Student: Our target is DNA polymerase III subunit chi from Pseudomonadota, part of the bacterial replication machinery; the sequence may be just one domain of it. These are the two chains we start from.
Target: MTAPIAFYHTLGDTPASLEGVLPALLEKALKGGNRVLLITPTPARQQRLDEWLWTYAEAAFLPHGKPEDPKATAQPVLIAHAEEDLARHLDNRIPLVLAGAESVLPAITGSNVPRVLYMFTASTADVERGRTLFKQLKGQGHAMSYHQQTATGWQQKA
Starting binder: VIELESADPSILKATAVLKYEGLPYVKVVYRDGRRKYGMADYDPKTETFTLLKDPSVRLRVLR

Modelled complex:
């Protein structure tokens, strides 16, 4: 049994541009009743995203936390980094893996999750890595989908 | 959005909201530009929010 994997390709080519897309995506996921494990490549990136999700707008109150925070299991969005033991945090959460954290994909895709999301930028490095990874995961038997960011949202290309 | 106050004179502004089935969250802005935020505990008896990550941050509902 293999989890379906959805690739999300942003229009921007920097990590900051990808982070700019996240609040709207996460708000939509929460309105849909989903809980998310957001997996960042490093602790520094985790810390910046934690702060960004409180400050991206004057009235921003997107509920989120980190695994070390008090009452972390109550948070609908949990922000982890690739060096953590992620297995504890996958229950009842959709993993969203950011570019740079690809090393976690074998463990995440081998777990009992309903689906896996992978999000990457338009930078040359991200596109090349994403192309290789897509072929590899498809060859391993995962149902794959590919979503391109547009000016108004997302368009499925595959 | 709930306006909050503190006895701590270094705090410029503080607010709370109840999100995701009533979970309390606070934001605190300090006069020097520092910010603290996160889930809080709310005691209705004292009308006080306490920031869970830093319990020295205690904020009362502004009347």
């Amino acid at each position: 049994m293999t989890a379906p994997i959805a690739f999300y390709h942003t229009l921007g080519d920097t990590p900051a541009s990808l982070e700019g897309v996240l609040p709207a995506l996460l708000e939509k996921a929460l309105k849909g009743g989903n809980r998310v494990l957001l997996i960042t490549p490093t602790p520094a990136r985790q810390q910046r995203l934690d702060e960004w999700l409180w400050t991206y707008a004057e009235a921003a109150f997107l509920p989120h936390g980190k695994p070390e925070d008090p009452k972390a299991t109550a948070q609908p969005v949990l922000i982890a980094h690739a060096e953590e033991d992620l297995a504890r945090h996958l229950d009842n959460r959709i993993p969203l893996v950011l570019a740079g954290a690809e090393s976690v994909l074998p463990a995440i895709t081998g777990s009992n999750v309903p689906r896996v999301l992978y999000m990457f930028t338009a930078s040359t490095a991200d596109v090349e890595r994403g192309r290789t990874l897509f072929k590899q995961l498809k060859g391993q038997g995962h149902a794959m989908s590919y979503h391109q960011q547009t000016a108004t949202g997302w368009q499925q290309k595959a | 959005v709930i306006e909050l106050e503190s006895a701590d004179p270094s705090i410029l502004k503080a607010t709370a909201v109840l999100k995701y089935e009533g979970l309390p969250y606070v934001k605190v802005v300090y006069r020097d530009g520092r910010r603290k935020y996160g889930m809080a505990d709310y005691d209705p008896k004292t009308e006080t929010f306490t920031l869970l990550k830093d319990p020295s941050v205690r904020l009362r509902v502004l009347r």
What does the site look like?

Tutor: It mixes greasy and charged surface. On the target, Trp54, Phe61, Pro63, Pro70 and Pro76 offer flat or nonpolar faces, Asp50 and Asp69 bring negative charge, and Lys71 and Gln75 lie among them. The binder is a 63-residue miniprotein that meets this site mostly through its strands. Its Tyr25 packs on Trp54, Phe61, Pro63 and Gln75 and hydrogen-bonds to Gln75. Lys27 hydrogen-bonds to the target's backbone at Trp54 and Ala60. Near the other end, Leu52 rests on Pro70 and Lys71, and Lys53 forms a salt bridge with Asp50. Bear in mind that the structures are modelled, and every effect on binding we discuss comes from a computed interface score, not an experiment.

Student: Round one makes three substitutions: Val26 to Trp, Lys27 to Phe and Gly38 to Ile. How do they change affinity for the target?

Tutor: They probably lower it, by a wide margin, so the starting design stays the incumbent. Lys27 had hydrogen bonds to the backbone of Trp54 and Ala60 and packed on Trp54 and Phe61. Val26 and Gly38 only grazed the target. With all three changed, the model finds no docking arrangement it trusts. Phe27 cannot replace the lysine's hydrogen bonds, which may contribute, but the three changes can't be separated.

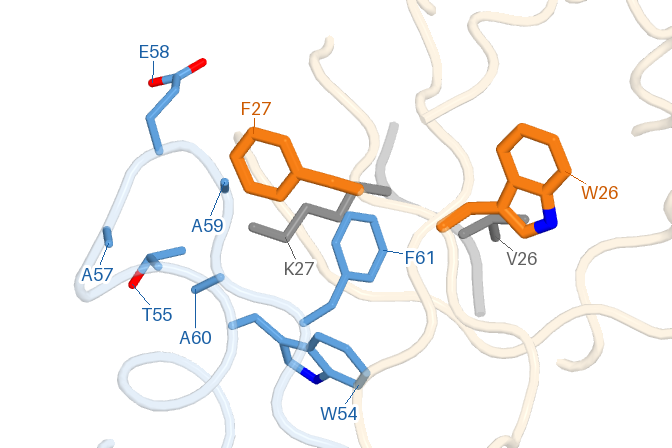
Lys27 to Phe and Val26 to Trp, laid onto the earlier design's pose near target residues Trp54, Ala60 and Phe61, with old side chains gray, new ones orange and target residues blue. Here and below, any dashes link polar atoms that lie close in one sampled model; the text goes by what most predictions agree on, which may be fewer bonds.

Student: Next, on the same design: Lys27 to Ile, Tyr37 to Ile and Lys53 to Tyr. Will this trio let the binder engage the target more strongly?

Tutor: No, much less strongly, by the prediction, and the incumbent is unchanged. Tyr37 had packed on Trp54 and Thr55, while Lys53 paired with Asp50 and lay against Asp69. The new side chains have no reliably predicted contacts. Two positive charges vanish beside an acidic, polar stretch of the target, a plausible reason for the loss, though blame can't be assigned to one position.

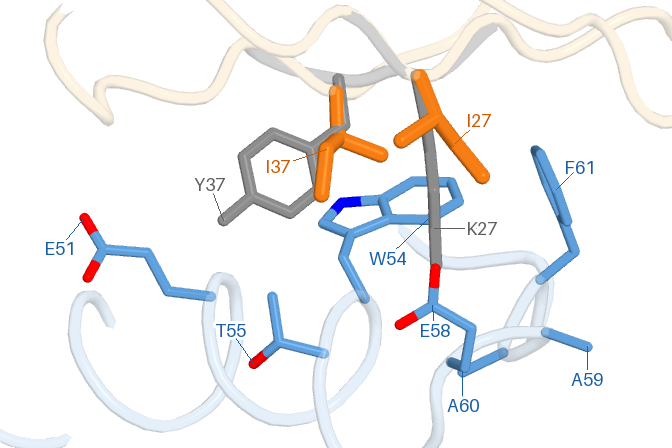
Tyr37 to Ile and Lys27 to Ile, laid onto the earlier design's pose near target residues Trp54, Thr55, Ala60 and Phe61.

Student: Now Tyr37 to Asn together with Lys53 to Arg. Does the pair reduce binding to the target?

Tutor: No, it is predicted to increase it, by a clear step, and the pair is carried forward as the new incumbent. Arg53 now forms salt bridges with both Asp50 and Asp69, where Lys53 paired only with Asp50. Asn37 still packs on Trp54 but gives up Thr55. The extra charge pairing probably helps, but the two substitutions came together, so Asn37's share is unknown.

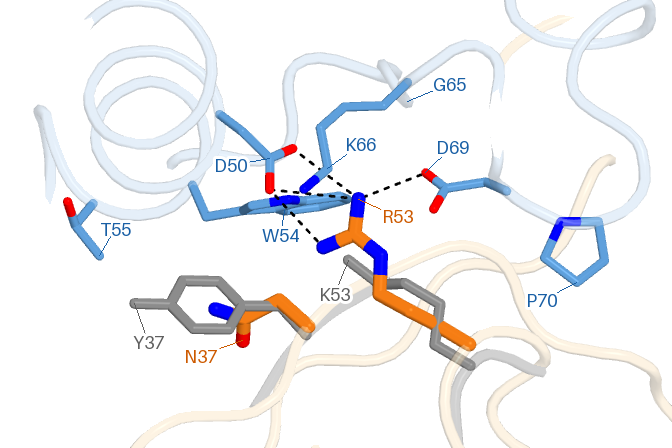
Lys53 to Arg and Tyr37 to Asn, near target residues Asp50, Trp54, Thr55 and Asp69.

Student: From that incumbent, take Tyr20 to Phe with Arg53 back to Lys. Is this expected to be affinity-enhancing or affinity-reducing?

Tutor: Expected to be strongly reducing, so both are dropped. Tyr20 had packed on the target's Pro63 and Pro76, and Arg53 held its two aspartates. The model loses confidence in how the variant docks. Lysine keeps the positive charge, and phenylalanine keeps the ring, so neither change looks drastic. The contacts don't explain why the loss is so large.

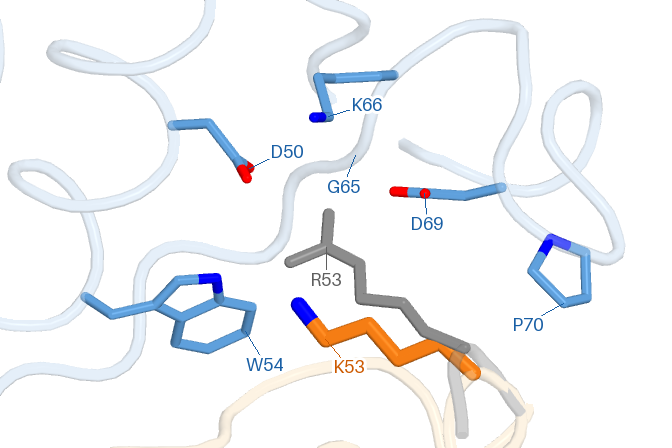
Arg53 to Lys, near target residues Asp50, Asp69 and Pro70.

Student: A single substitution this time, Leu52 to Ile. Would you be able to tell me whether it damages the interface between this binder and the target?

Tutor: Yes, binding likely suffers, and badly; Leu52 stays. It packs on Pro70 and Lys71 of the target, and with isoleucine there no trustworthy pose emerges. The two side chains are equally greasy and differ only in where they branch, so shape may matter here. That is a guess, since the model gives no dependable contacts for Ile52.

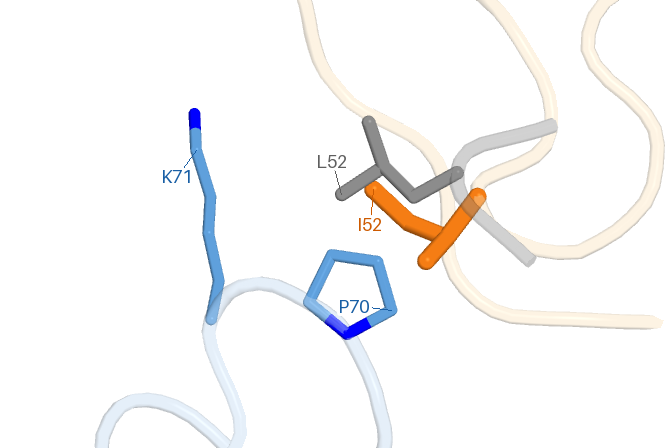
Leu52 to Ile, near target residues Pro70 and Lys71.

Student: What about Ala16 to Gln, Val17 to Ile and Asn37 to Asp, all at once? How do they change affinity?

Tutor: They probably lower it a great deal, and the incumbent holds. Before the change, Ala16 just touched Phe61, Val17 packed on it, and Asn37 packed on Trp54. Afterwards the docking is too uncertain to read. Asp37 adds a negative charge to a binder facing an acidic patch, which may hurt, but the other two changes could be responsible as well.

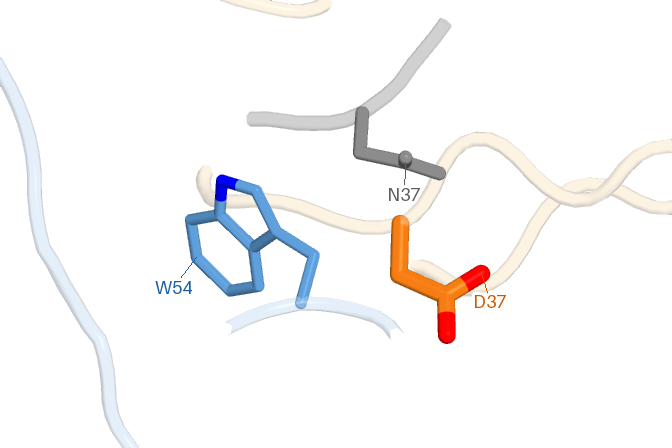
Asn37 to Asp, near target residue Trp54.

Student: Then Val17 to Tyr, alone. Will it let the binder engage the target more strongly?

Tutor: No, far less strongly, according to the model, so Val17 remains. Valine packs on the target's Phe61, and a tyrosine might seem a natural partner for that ring. Yet the predicted complex becomes unreliable. Perhaps the larger ring is too bulky for this spot, but no contact confirms it.

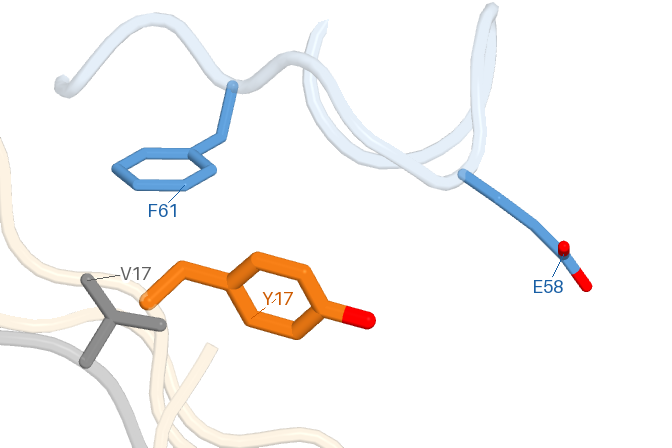
Val17 to Tyr, near target residues Glu58 and Phe61.

Student: Another set of three: Lys27 to Asn, Asn37 back to Tyr, and Arg53 to Ile. Does it reduce binding to the target?

Tutor: Yes, it is predicted to reduce it heavily, and none of the three is kept. In the incumbent, Lys27 hydrogen-bonds to the backbone of Trp54, Glu58 and Ala60, and Arg53 bridges Asp50 and Asp69. Ile53 cannot form a salt bridge, and asparagine is shorter than lysine and uncharged. Either could account for the drop, as could Tyr37.

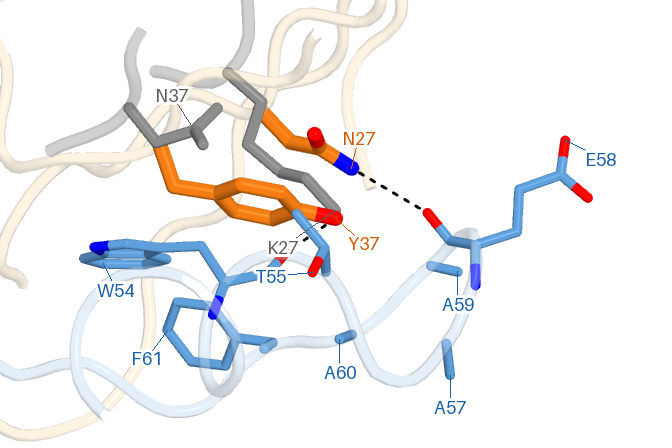
Lys27 to Asn and Asn37 to Tyr, near target residues Trp54, Glu58, Ala60 and Phe61.

Student: Met39 to Leu with Arg53 to Gln: is that expected to be affinity-enhancing or affinity-reducing?

Tutor: Expected to be reducing, again by a large amount, so the incumbent stands. Met39 had packed on Lys71 and Gln75. Arg53 had its pair of salt bridges, which an uncharged glutamine cannot make. That lost charge is a reasonable suspect, but Leu39 was changed in the same round and can't be cleared.

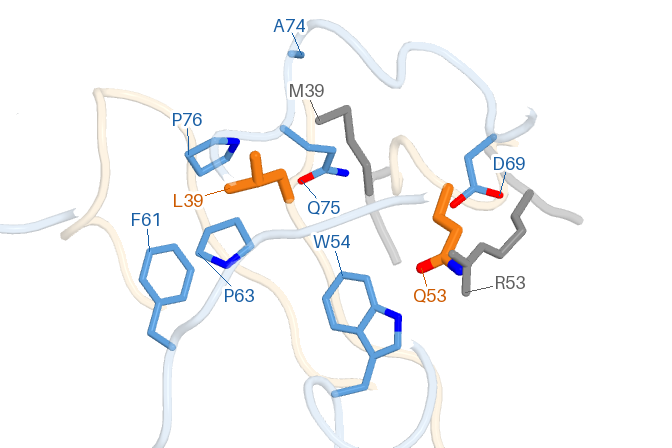
Arg53 to Gln and Met39 to Leu, near target residues Asp69, Ala74, Gln75 and Pro76.

Student: Back to position 17, with Val17 to Arg as the only change. Would you be able to tell me whether it damages the interface?

Tutor: No, it likely benefits binding, by a clear margin, and Arg17 joins the incumbent. The listed contact is the same as before: residue 17 packs on Phe61. Arginine's longer side chain may cover more of that ring, and its positive charge can sit favorably against an aromatic face. As a lone substitution, it can take the credit for the predicted gain.

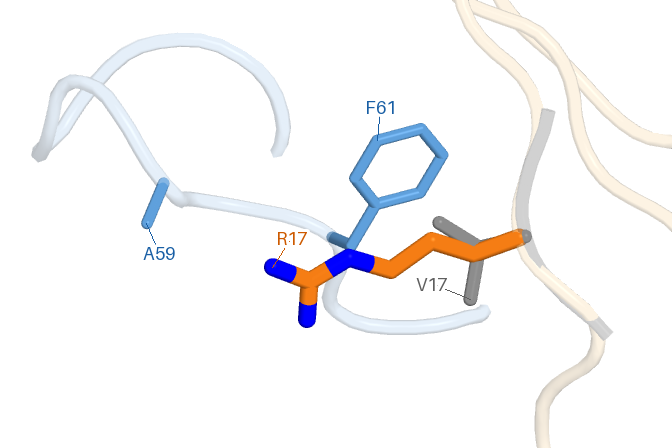
Val17 to Arg, near target residues Ala59 and Phe61.

Student: Now Arg17 to Phe plus Lys27 to Leu. How does that pair change affinity?

Tutor: It probably lowers it, and severely, so Arg17 and Lys27 both stay. Both had packed on Phe61, and Lys27 also hydrogen-bonded to the backbone of Trp54 and Ala60. The variant has no pose worth trusting. The pair swaps two positive, polar-tipped side chains for purely greasy ones, and leucine can't make those hydrogen bonds. Which swap matters more is unresolved.

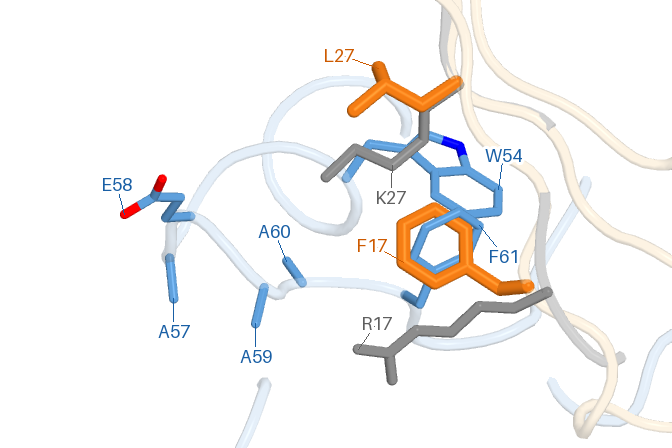
Lys27 to Leu and Arg17 to Phe, laid onto the earlier design's pose near target residues Trp54, Ala60 and Phe61.

Student: Tyr25 to Trp, on its own. Will it let the binder engage the target more strongly?

Tutor: No, much less strongly, the prediction says, and Tyr25 is retained. Here the contacts can be read. Trp25 still packs on Trp54, Phe61, Pro63 and Gln75, and adds His64 and Pro76. The binder's Tyr20 also gains packing on Leu30 and Pro63. What disappears is the hydrogen bond to Gln75. That loss may outweigh the extra packing.

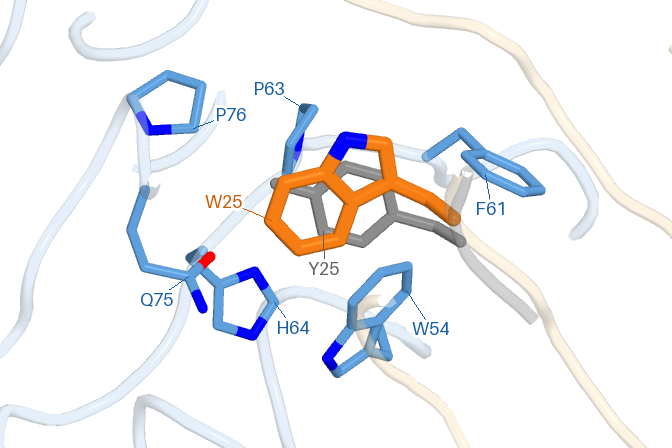
Tyr25 to Trp, near target residues Trp54, Phe61, His64, Gln75 and Pro76.

Student: And Tyr25 to Ile, also alone? Does it reduce binding to the target?

Tutor: Yes, it is predicted to reduce it greatly, leaving the incumbent in place. Ile25 packs on Trp54, Phe61 and Pro63 but loses both the packing and the hydrogen bond to Gln75. The whole binder shifts: Leu23 picks up Lys71, while Tyr20 loses Pro76, Lys27 stops packing on Trp54, and Met39 leaves Lys71. Isoleucine has neither a ring nor a polar group, which probably explains much of this.

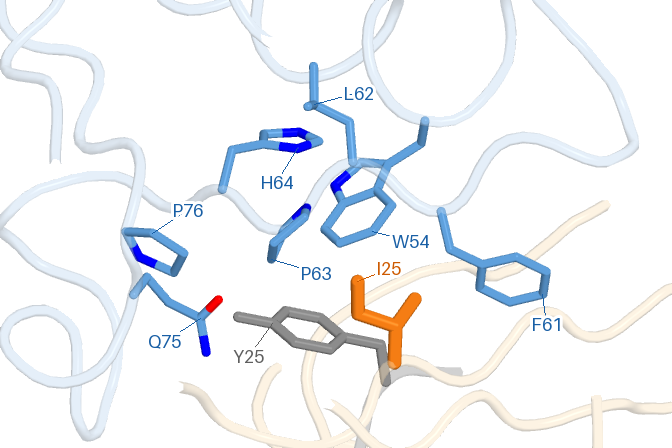
Tyr25 to Ile, near target residues Trp54, Phe61, Pro63 and Gln75.

Student: Arg17 to Ile, Tyr20 to Met and Met39 to Gln form the next set. Is it expected to be affinity-enhancing or affinity-reducing?

Tutor: Expected to be reducing, by a large amount, so all three are discarded. Arg17 had packed on Phe61, Tyr20 on Pro76, and Met39 on Lys71, Ala74 and Gln75. None of the replacements has a dependable contact. Gln39 puts a polar group where a greasy one had packed, a possible cause among three.

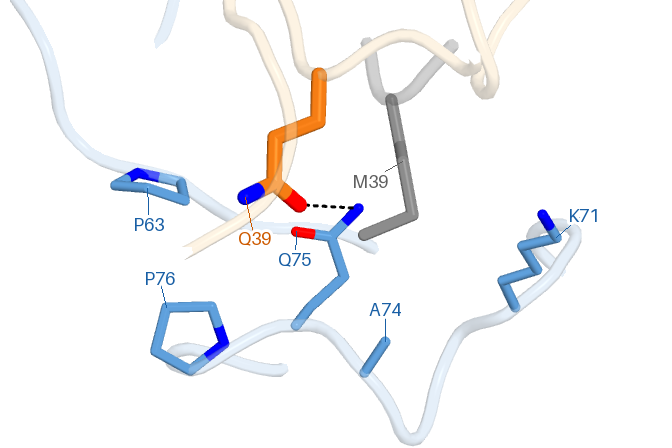
Met39 to Gln, near target residues Lys71, Ala74 and Gln75.

Student: Next come Glu3 to Arg, Lys19 to Trp and Val29 to Tyr. Would you be able to tell me whether they damage the interface?

Tutor: No, they likely benefit binding, and by a large step; all three enter the incumbent. Lys19 had packed on Phe61 and Pro63. Trp19 keeps both and adds Leu30 and Pro76. There are costs: Tyr20 loses Pro76, and Lys27 loses its packing on Phe61 and its hydrogen bond to the backbone of Trp54. Residue 3 has no steady contact before or after, and Tyr29 merely brushes Glu58. The broad aromatic surface of Trp19 is the likeliest source of the gain, but it wasn't tested alone.

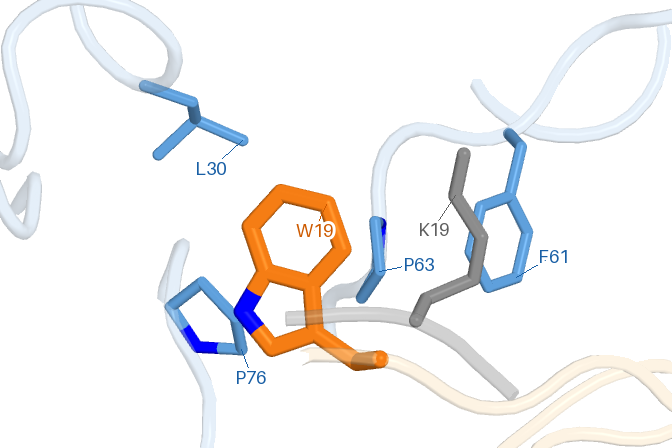
Lys19 to Trp, near target residues Leu30, Phe61, Pro63 and Pro76.

Student: Starting from there, Trp19 to Gly with Arg53 to Thr. How does this pair change affinity?

Tutor: It probably lowers it drastically, so the incumbent survives. Glycine has no side chain to cover Leu30, Phe61, Pro63 and Pro76, and threonine carries no charge to pair with Asp50 and Asp69. Both losses plausibly count, in proportions the round can't reveal.

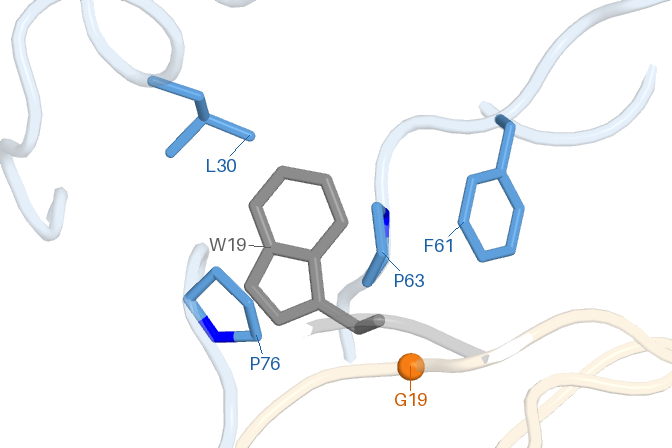
Trp19 to Gly, laid onto the earlier design's pose near target residues Leu30, Phe61, Pro63 and Pro76.

Student: So which design comes out on top?

Tutor: The one with Arg3, Arg17, Trp19, Tyr29, Asn37 and Arg53, predicted to bind far better than the start, in a confidently modelled pose.
Best design: VIRLESADPSILKATARLWYEGLPYVKVYYRDGRRKNGMADYDPKTETFTLLRDPSVRLRVLR

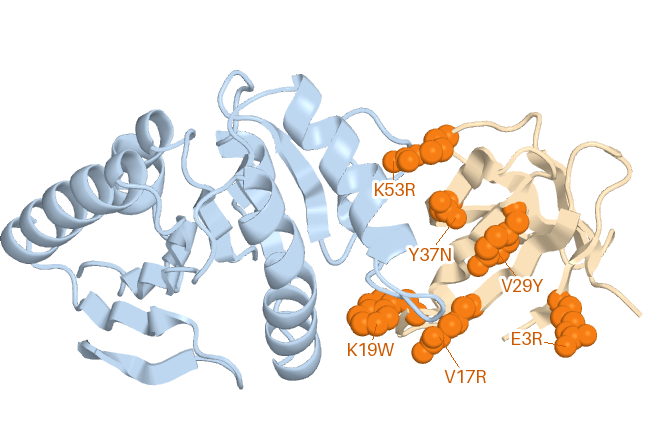
The whole final complex, with the target in pale blue, the binder in pale orange and the side chains that differ from the start as orange spheres.

Student: What, then, does this target want from a binder?

Tutor: The predictions favor a ring with a polar group at position 25: tyrosine both packs and hydrogen-bonds to Gln75, and neither tryptophan nor isoleucine, each tried alone, makes up for it. At 17, over Phe61, they favor arginine; tyrosine alone fares badly, as do isoleucine and phenylalanine in mixed sets. At 52, keep leucine against Pro70 and Lys71, since even isoleucine is predicted to be costly.

The rest is less certain, because those substitutions came in groups. A wide aromatic at 19 seems to suit the greasy patch of Leu30, Phe61, Pro63 and Pro76. Arginine at 53 seems to suit Asp50 and Asp69; every set that removes it does much worse. Lysine at 27 looks worth keeping for its hydrogen bonding to the target's backbone, as does methionine at 39 for its packing beside Gln75. Asparagine at 37 belongs to the best design, though its own effect is never isolated.

What to avoid, then, is trading away the Gln75 hydrogen bond for more packing, removing positive charge near the two aspartates, or assuming that a bigger or greasier side chain must help.